Designing a Small Helical Binder for a MazG Catalytic Core

The target is the putative catalytic core domain of a MazG protein. MazG enzymes are NTP pyrophosphohydrolases, which split nucleoside triphosphates into monophosphates and pyrophosphate.

Target sequence: MIGKELLEFIERENKRLNEHFHKDDSKKEVALLRLAKLTEEVGEVSDELLKSFYYARKHKLEKGNNLDIEIADVIIVTLLLAKNMNVDIDKALREKIKNIEAREY

The site is mostly helical, and two kinds of surface sit side by side. One is greasy, built from target residues such as L32, L35, A36, V42 and L50, with the aromatic rings of F21 and Y54 toward its ends. The other is acidic, with D25, E29, E40, E44 and D47 spread along it. Target residues K28 and K37 add some positive charge.

The starting binder is an 82-residue minibinder that meets this site with its second and third helices and the loop between them.

Starting binder sequence: DEALDILNAIIDDLETAIKEYPGNKILRAQAEGMLVLERAVRSVYLEIRGTMSKSADQRLVAILKRSLKRAQRIVKLIIEHN

In silico complex, binder last:
Amino acid sequence: MIGKELLEFIERENKRLNEHFHKDDSKKEVALLRLAKLTEEVGEVSDELLKSFYYARKHKLEKGNNLDIEIADVIIVTLLLAKNMNVDIDKALREKIKNIEAREY
Amino acid sequence: DEALDILNAIIDDLETAIKEYPGNKILRAQAEGMLVLERAVRSVYLEIRGTMSKSADQRLVAILKRSLKRAQRIVKLIIEHN
Repeated sequence: MIGKELLEFIERENKRLNEHFHKDDSKKEVALLRLAKLTEEVGEVSDELLKSFYYARKHKLEKGNNLDIEIADVIIVTLLLAKNMNVDIDKALREKIKNIEAREY
Repeated sequence: DEALDILNAIIDDLETAIKEYPGNKILRAQAEGMLVLERAVRSVYLEIRGTMSKSADQRLVAILKRSLKRAQRIVKLIIEHN
């Protein structure tokens, strides 16, 4: 489900972050920090979305819109949180996709 | 407790803006969404703060200061568009 390259990046980045920033941090502390970071990145997505719909018509978007980058940030932080909590995210996604596809609307 | 003070400031500012300014539906939804998320962060913080390292606490404070700036921007927009 999730590409192998992305999962390998998350493994490397989780290790690098733990060595540089979380050497003495507990699992719970890292979870809190990543949860707080996730809320920040969701806020960034919200800001970019509003720029696209609400303010773009009043103000010219000279710098462009960073929605793609901010969405990528949400995904990466979510995967780092999952890794910290030892979630098998590929298995979880396979199960969730099956459940969603079985839904009738 | 600097992290808690910032979290309370974020939550109080958003709650006040939502209550006092019926405002733009989209801006209100943004504030309500942020409020739910920051309450979740506060809940986890309160559960584990007694065992947090100084380093983890300071890094959390840095993140929360950026979130406070976002909350203040949202409140300003809500007031301006009310």

In the starting model, L37, V41, V44, Y45 and I48 on binder helix 2 cover the greasy strip, helped by L60 and I63 on helix 3. Binder arginines R59, R66, R70 and R73 reach toward polar and acidic target residues, while N24 and H81 hydrogen-bond to target Y54. Every structure and every binding outcome described here is a computed estimate, not a laboratory measurement. Each variant below is compared with the template, meaning the best design so far, and its mutations are kept only if it replaces that template.

The first variant was G50D, in the loop between binder helices 2 and 3. Predicted binding was essentially unchanged, so the template stayed as it was. Neither the original glycine nor the new aspartate made a steady contact with the target. The likely reason for the flat result is simply that this side chain points at nothing on the target.

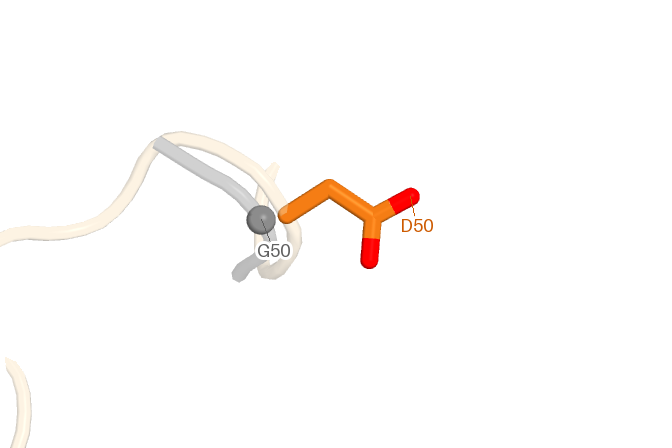
Close-up of G50D, with the old side chain in gray and the new one in orange; no target residue is close enough to be drawn. Throughout, dashed lines are the polar contacts of just the one model drawn; the text follows the consensus of the predictions, so the two can differ.

Next came R66A, on binder helix 3. The mutation is predicted to be harmless, and the template did not change. R66 had formed a salt bridge with target E40 while sitting near the like-charged K37, and alanine left only a marginal contact with E40. In the model, however, binder R70 picked up a salt bridge with E40, and binder I26 settled against Y54. Those new contacts may have made up for the lost one.

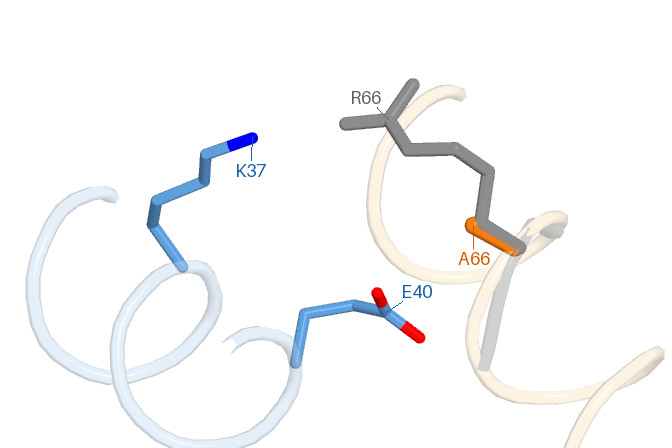
Close-up of R66A, with target residues K37 and E40.

The third variant was Q30D, on binder helix 2. Its predicted affinity is higher, and it became the new template. Q30 had hydrogen-bonded to target S46 and D47 and rested against L50, whereas D30 kept only the bond to S46. Around it, binder R70 gained a hydrogen bond to S46 but lost its salt bridge with E44, and binder I26 moved against F53. The contacts alone don't account for the gain, though aspartate's shorter side chain may suit the space beside S46 better.

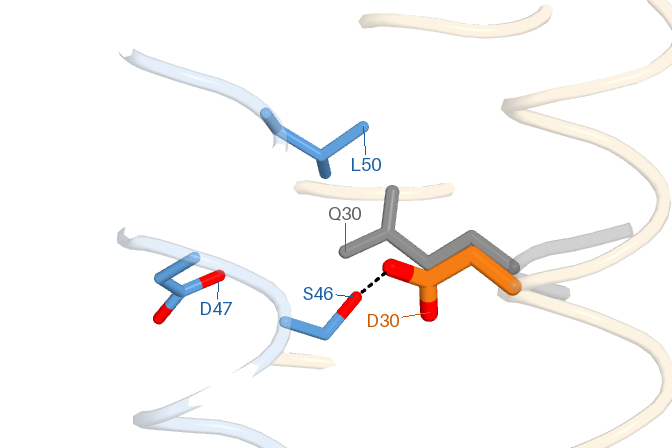
Close-up of Q30D, with target residues S46, D47 and L50.

V44L followed, in the middle of binder helix 2. The modelled interaction was about as strong as before, and valine was kept. Both side chains lay against target L32, though binder I26 lost its contact with F53. Valine and leucine are both greasy and differ by a single carbon, which probably explains why the swap mattered so little.

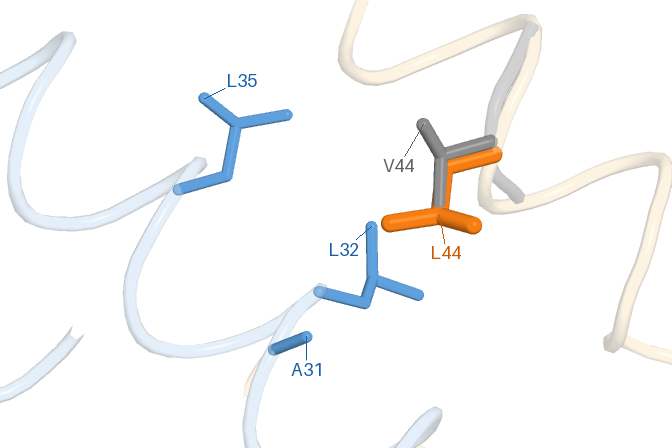
Close-up of V44L, with target residues A31, L32 and L35.

Position 30 came up again with D30E, which keeps the negative charge but lengthens the side chain by one carbon. This variant is expected to be a weaker binder, so D30 stayed. The aspartate had hydrogen-bonded to target S46, while the model could not settle on a placement for the glutamate. Since the charge is the same, the extra length is the likely problem.

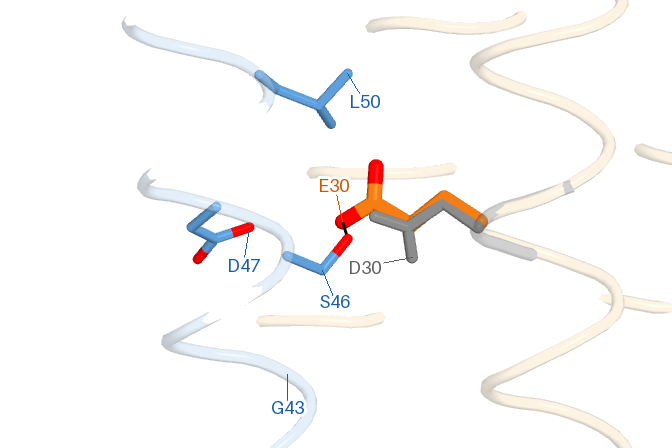
Close-up of D30E, with target residues G43, S46, D47 and L50.

R70I, on binder helix 3, replaced a long charged side chain with a compact greasy one. Predicted binding improved, and I70 joined D30 in the template. R70 had formed a salt bridge with target D47 and hydrogen bonds to S46 and the backbone of G43. I70 gave those up and lay against E40, G43 and E44 instead. Nearby, binder M34 came to rest on G43, and binder R73 gained a salt bridge with E44. One plausible reading is that a snug greasy contact was worth more here than another charge, with R73 still serving the acidic residues.

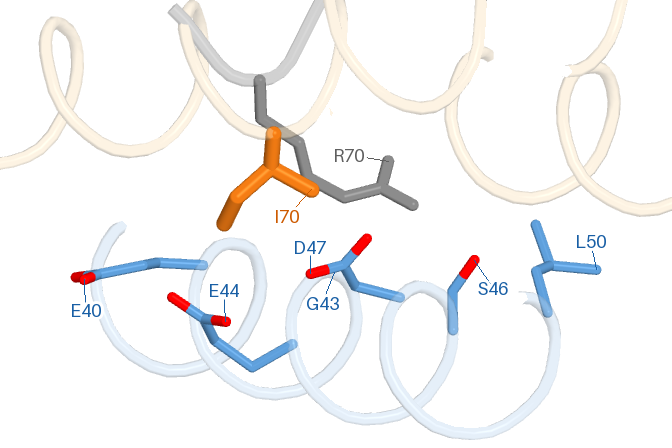
Close-up of R70I, with target residues E40, G43, E44, S46, D47 and L50.

D30A then stripped position 30 down to a small nonpolar side chain. The mutation is predicted to be harmful, and the template was kept. Alanine touched target L50 but had nothing with which to replace the aspartate's hydrogen bond to S46, and binder M34 also lost its contact with G43. The missing polar group is the simplest explanation.

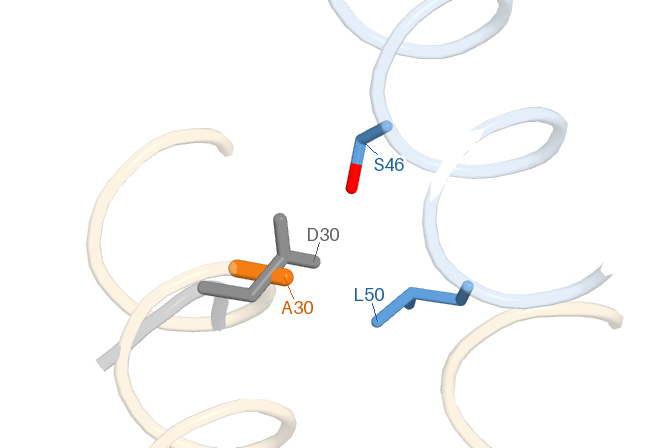
Close-up of D30A, with target residues S46 and L50.

The next variant combined V44L on binder helix 2, T51K in the loop and I63W on helix 3. Predicted affinity was far lower, and none of the three was carried forward. Before the change, V44 lay against target L32, T51 sat at the edge of E29, and I63 covered A36 and K37. Afterward, the model placed none of the three new side chains with confidence. V44L had made little difference alone on an earlier template, so suspicion falls on T51K, I63W or the combination. Tryptophan is much bulkier than isoleucine and may not fit, but no variant tested it separately.

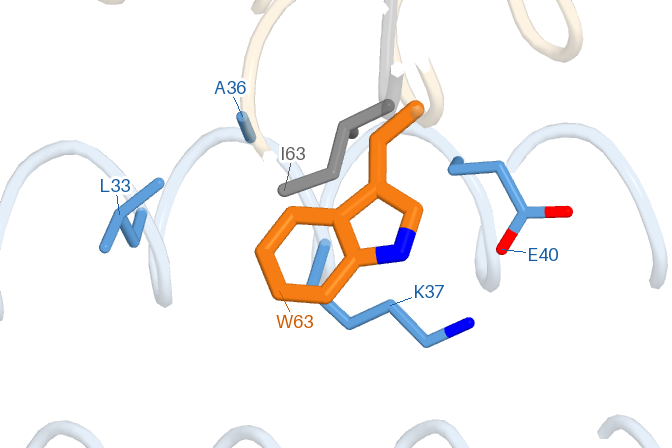
Close-up of I63W, one of the three mutations in this variant, with target residues L33, A36, K37 and E40.

A56R put a long, positively charged side chain near the start of binder helix 3. The modelled interaction got weaker, and alanine stayed. On paper the contacts look richer: A56 had only rested against target E29, whereas R56 formed salt bridges with both D25 and E29. Elsewhere, though, binder I70 lost its contact with E40, and R73 lost its salt bridge with E44. Arginine is far larger than alanine, so making room for it may have cost more than the new charge pairs returned.

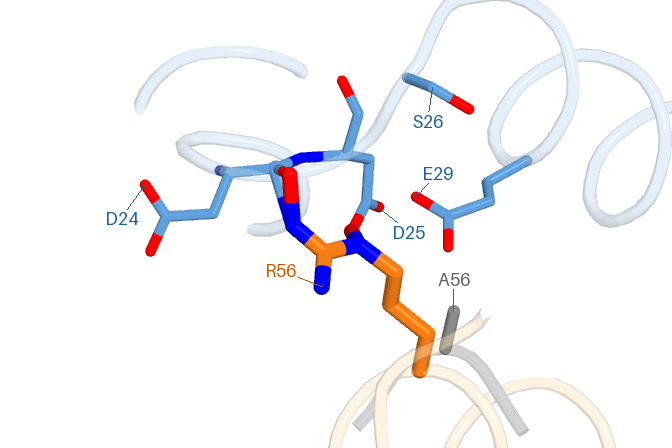
Close-up of A56R, with target residues D24, D25, S26 and E29.

R59K, one turn further along helix 3, exchanged one positively charged side chain for another. The variant is expected to be a stronger binder, and K59 entered the template. Both side chains hydrogen-bonded to the backbone of target F21, formed a salt bridge with D25 and lay against L33. Lysine gave up a hydrogen bond to H22 but made closer contact with F21, and binder I63 also reached L33. Keeping the charge opposite D25 while adding greasy contact may be what helped, though the differences are subtle.

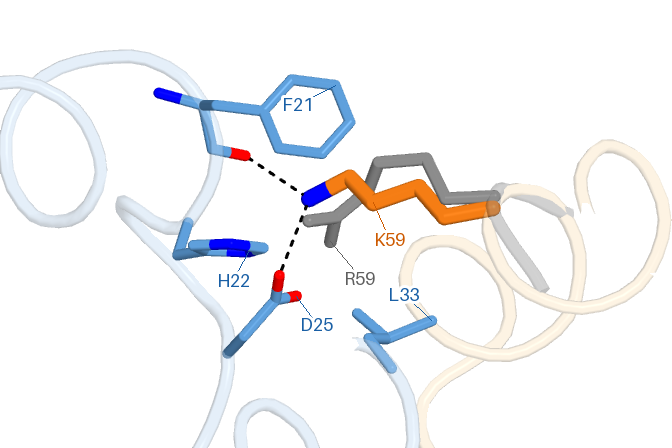
Close-up of R59K, with target residues F21, H22, D25 and L33.

I74L, on the outer part of binder helix 3, left predicted binding about where it was, and it was not adopted. I74 had only grazed target S46, and L74 only grazed L50. Binder M34 lost its contact with G43 in this model, with no clear effect on the outcome. Isoleucine and leucine are the same size and equally greasy, so a small effect at the rim of the interface is unsurprising.

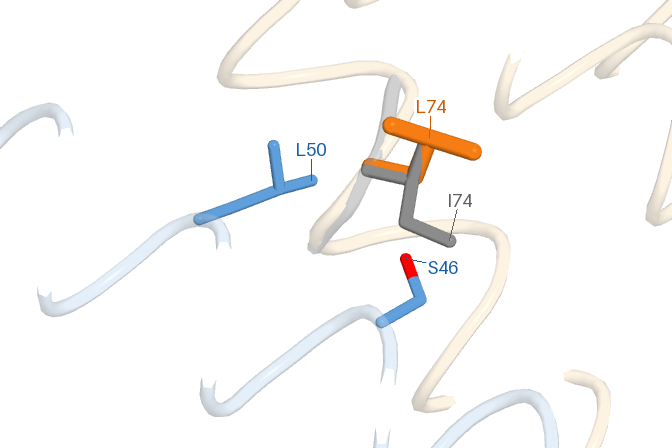
Close-up of I74L, with target residues S46 and L50.

A40E placed a negative charge on binder helix 2. It is predicted to be harmless, neither helping nor hurting, and A40 remained. Both the alanine and the glutamate came no closer than the fringe of target L35. A side chain with so little contact probably has little influence on binding, whatever its charge.

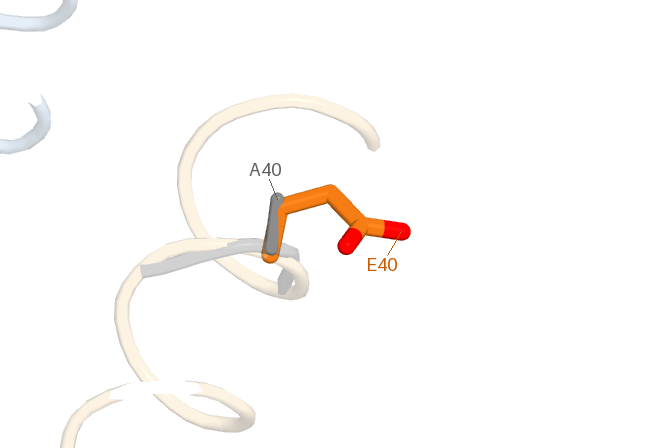
Close-up of A40E; no target residue is close enough to be drawn.

Another triple variant joined L37M and I48R on binder helix 2 with K59L on helix 3. Its predicted affinity was lower, and all three mutations were dropped. L37 had covered target T39 and V42, but M37 kept only T39. I48 had lain across K28, E29 and L32; R48 formed a salt bridge with E29 but lost L32 and sat close to the like-charged K28. L59 still touched F21 and L33 but could no longer pair with D25. The nearby loop shifted as well, with the hydrogen bond from the backbone of binder S53 moving from E29 to D25. Lost greasy cover and a lost charge pair both fit the result, but the variant cannot say which mattered most.

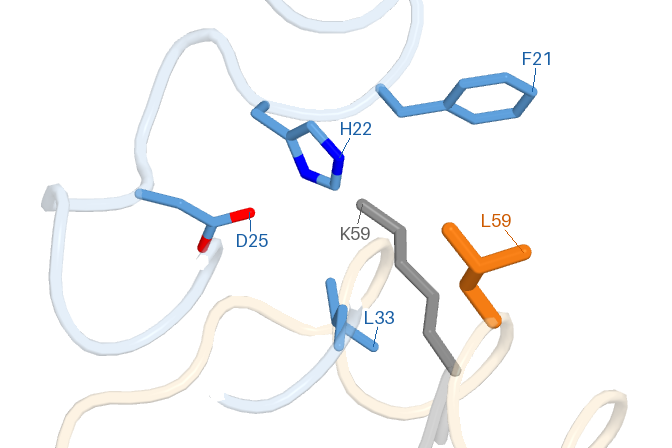
Close-up of K59L, one of the three mutations in this variant, with target residues F21, H22, D25 and L33.

The variant after that also carried three mutations: E38F on binder helix 2, with I74L and E80T on helix 3. Predicted binding improved, and all three went into the template. E38 and F38 both rested against target T39. L74 again only skimmed L50, and T80 lost the slight contact that E80 had made with Y55. I74L had been neutral alone on the previous template, so the gain more likely came from E38F, E80T or the set acting together. Both of those remove a negative charge from a binder that faces an acidic target, which may have helped.

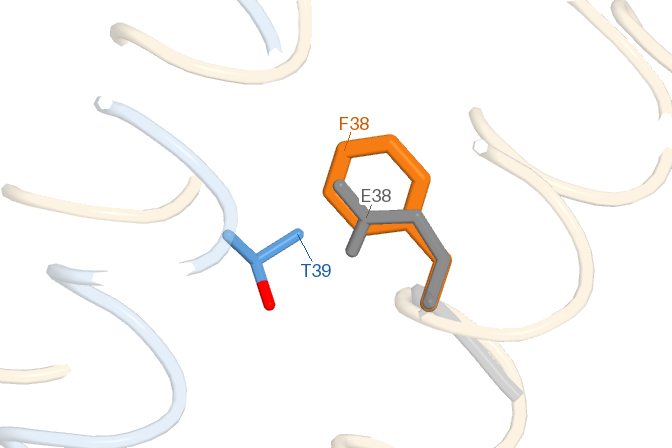
Close-up of E38F, one of the three mutations in this variant, with target residue T39.

N24Y changed a loop residue just ahead of binder helix 2. The modelled interaction became weaker, so N24 was retained. The asparagine had hydrogen-bonded to target Y54, while the new tyrosine only brushed against it. An aromatic ring facing another might sound attractive, but here it did not stack closely, and the lost hydrogen bond is the likely cost.

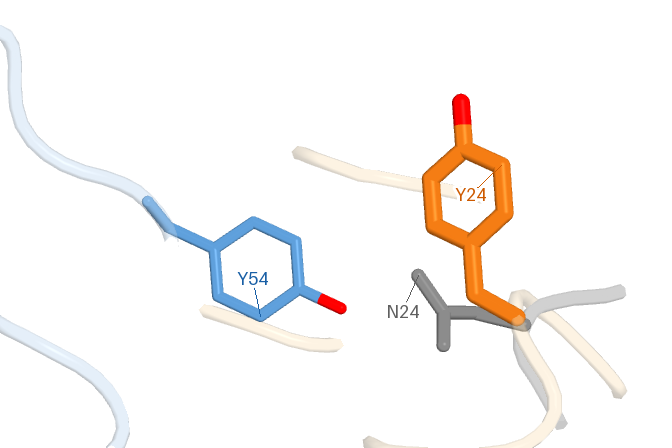
Close-up of N24Y, with target residue Y54.

T51N returned to the loop between helices 2 and 3. Predicted affinity was much the same, and threonine stayed. Both residues sat at the margin of target E29, although binder S53 gained a hydrogen bond to E29 in the new model. Swapping one small polar side chain for another at the margin probably changes too little to matter.

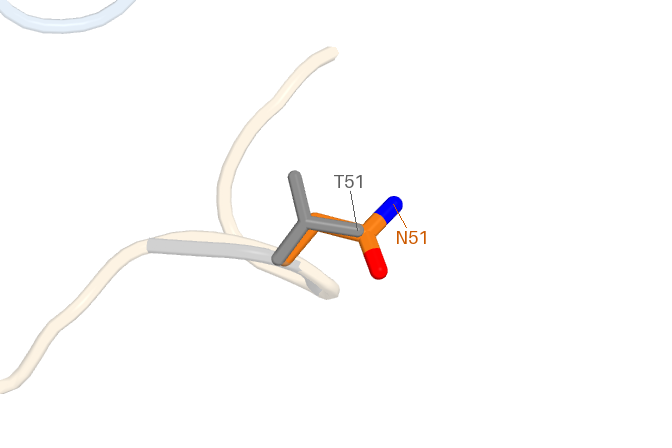
Close-up of T51N; no target residue is close enough to be drawn.

D30Y put a large aromatic side chain at position 30. It is expected to be a weaker binder, and the aspartate was kept. Y30 spread over target S46, L49 and L50 but lost the hydrogen bond that D30 made to S46. The added greasy contact evidently did not compensate in the prediction, perhaps because the ring is too bulky for this spot.

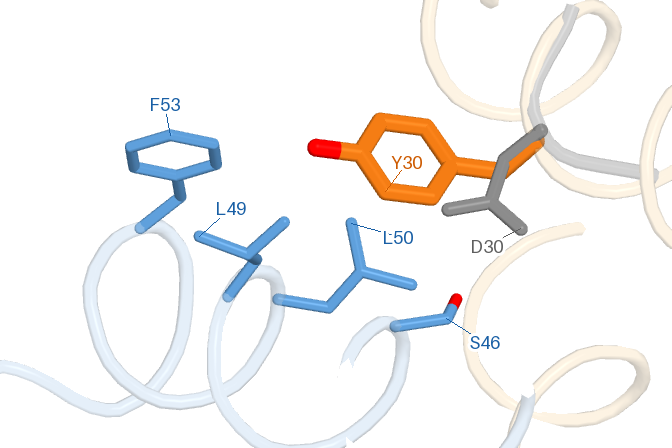
Close-up of D30Y, with target residues S46, L49, L50 and F53.

The overall best design is therefore the template that already carried Q30D, R70I and R59K and then gained E38F, I74L and E80T. It is predicted to bind far better than the starting design, and its interface is modelled with confidence.

Final binder sequence: DEALDILNAIIDDLETAIKEYPGNKILRADAEGMLVLFRAVRSVYLEIRGTMSKSADQKLVAILKRSLKIAQRLVKLIITHN

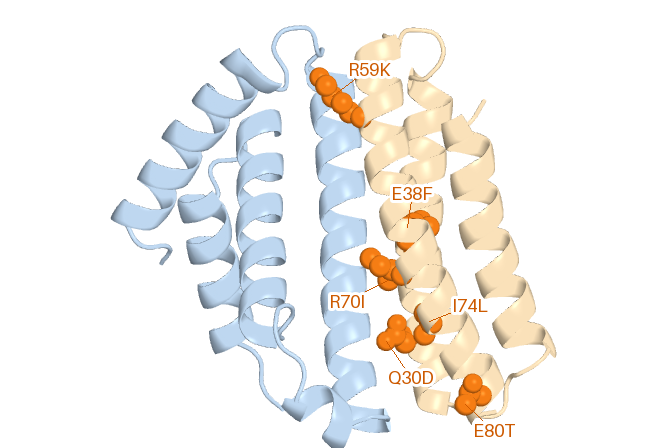
The whole final complex, with the target in pale blue, the binder in pale orange, and the side chains that differ from the start as orange spheres.

What does this target want from a binder? The predictions favor a greasy core flanked by a few well-placed polar and charged side chains. In the final model, binder L37, V41, V44, Y45, I48, L60 and I63 cover the target's strip from L32 to V42. Side chains here should stay nonpolar and fit the space. Valine and leucine were interchangeable at position 44 when tested alone, while changes at 37, 48 and 63 appeared only in losing combinations, so their separate costs are unknown.

Position 30 gave the clearest lesson. Aspartate, which is short and able to hydrogen-bond to target S46, was predicted to be better than glutamine, glutamate, alanine and tyrosine. Position 24 favors asparagine, bonded to Y54, over tyrosine. Position 59 favors a positive charge near D25, with lysine ahead of arginine; leucine there was tried only alongside other mutations.

More charge is not automatically better, even against an acidic surface. Isoleucine was preferred to arginine at position 70, and arginine at position 56 was predicted to hurt despite its new salt bridges, so that position is best kept small. R73 still pairs with D47 in the final model. R66 pairs with E40, but it looked dispensable when R70 was there to take over, and it was not retested after R70 was replaced. Phenylalanine at position 38 and threonine at position 80 belong to a winning set, though their individual shares are unresolved. Positions 40, 50 and 51 had little influence when changed singly, so they offer little leverage on predicted binding.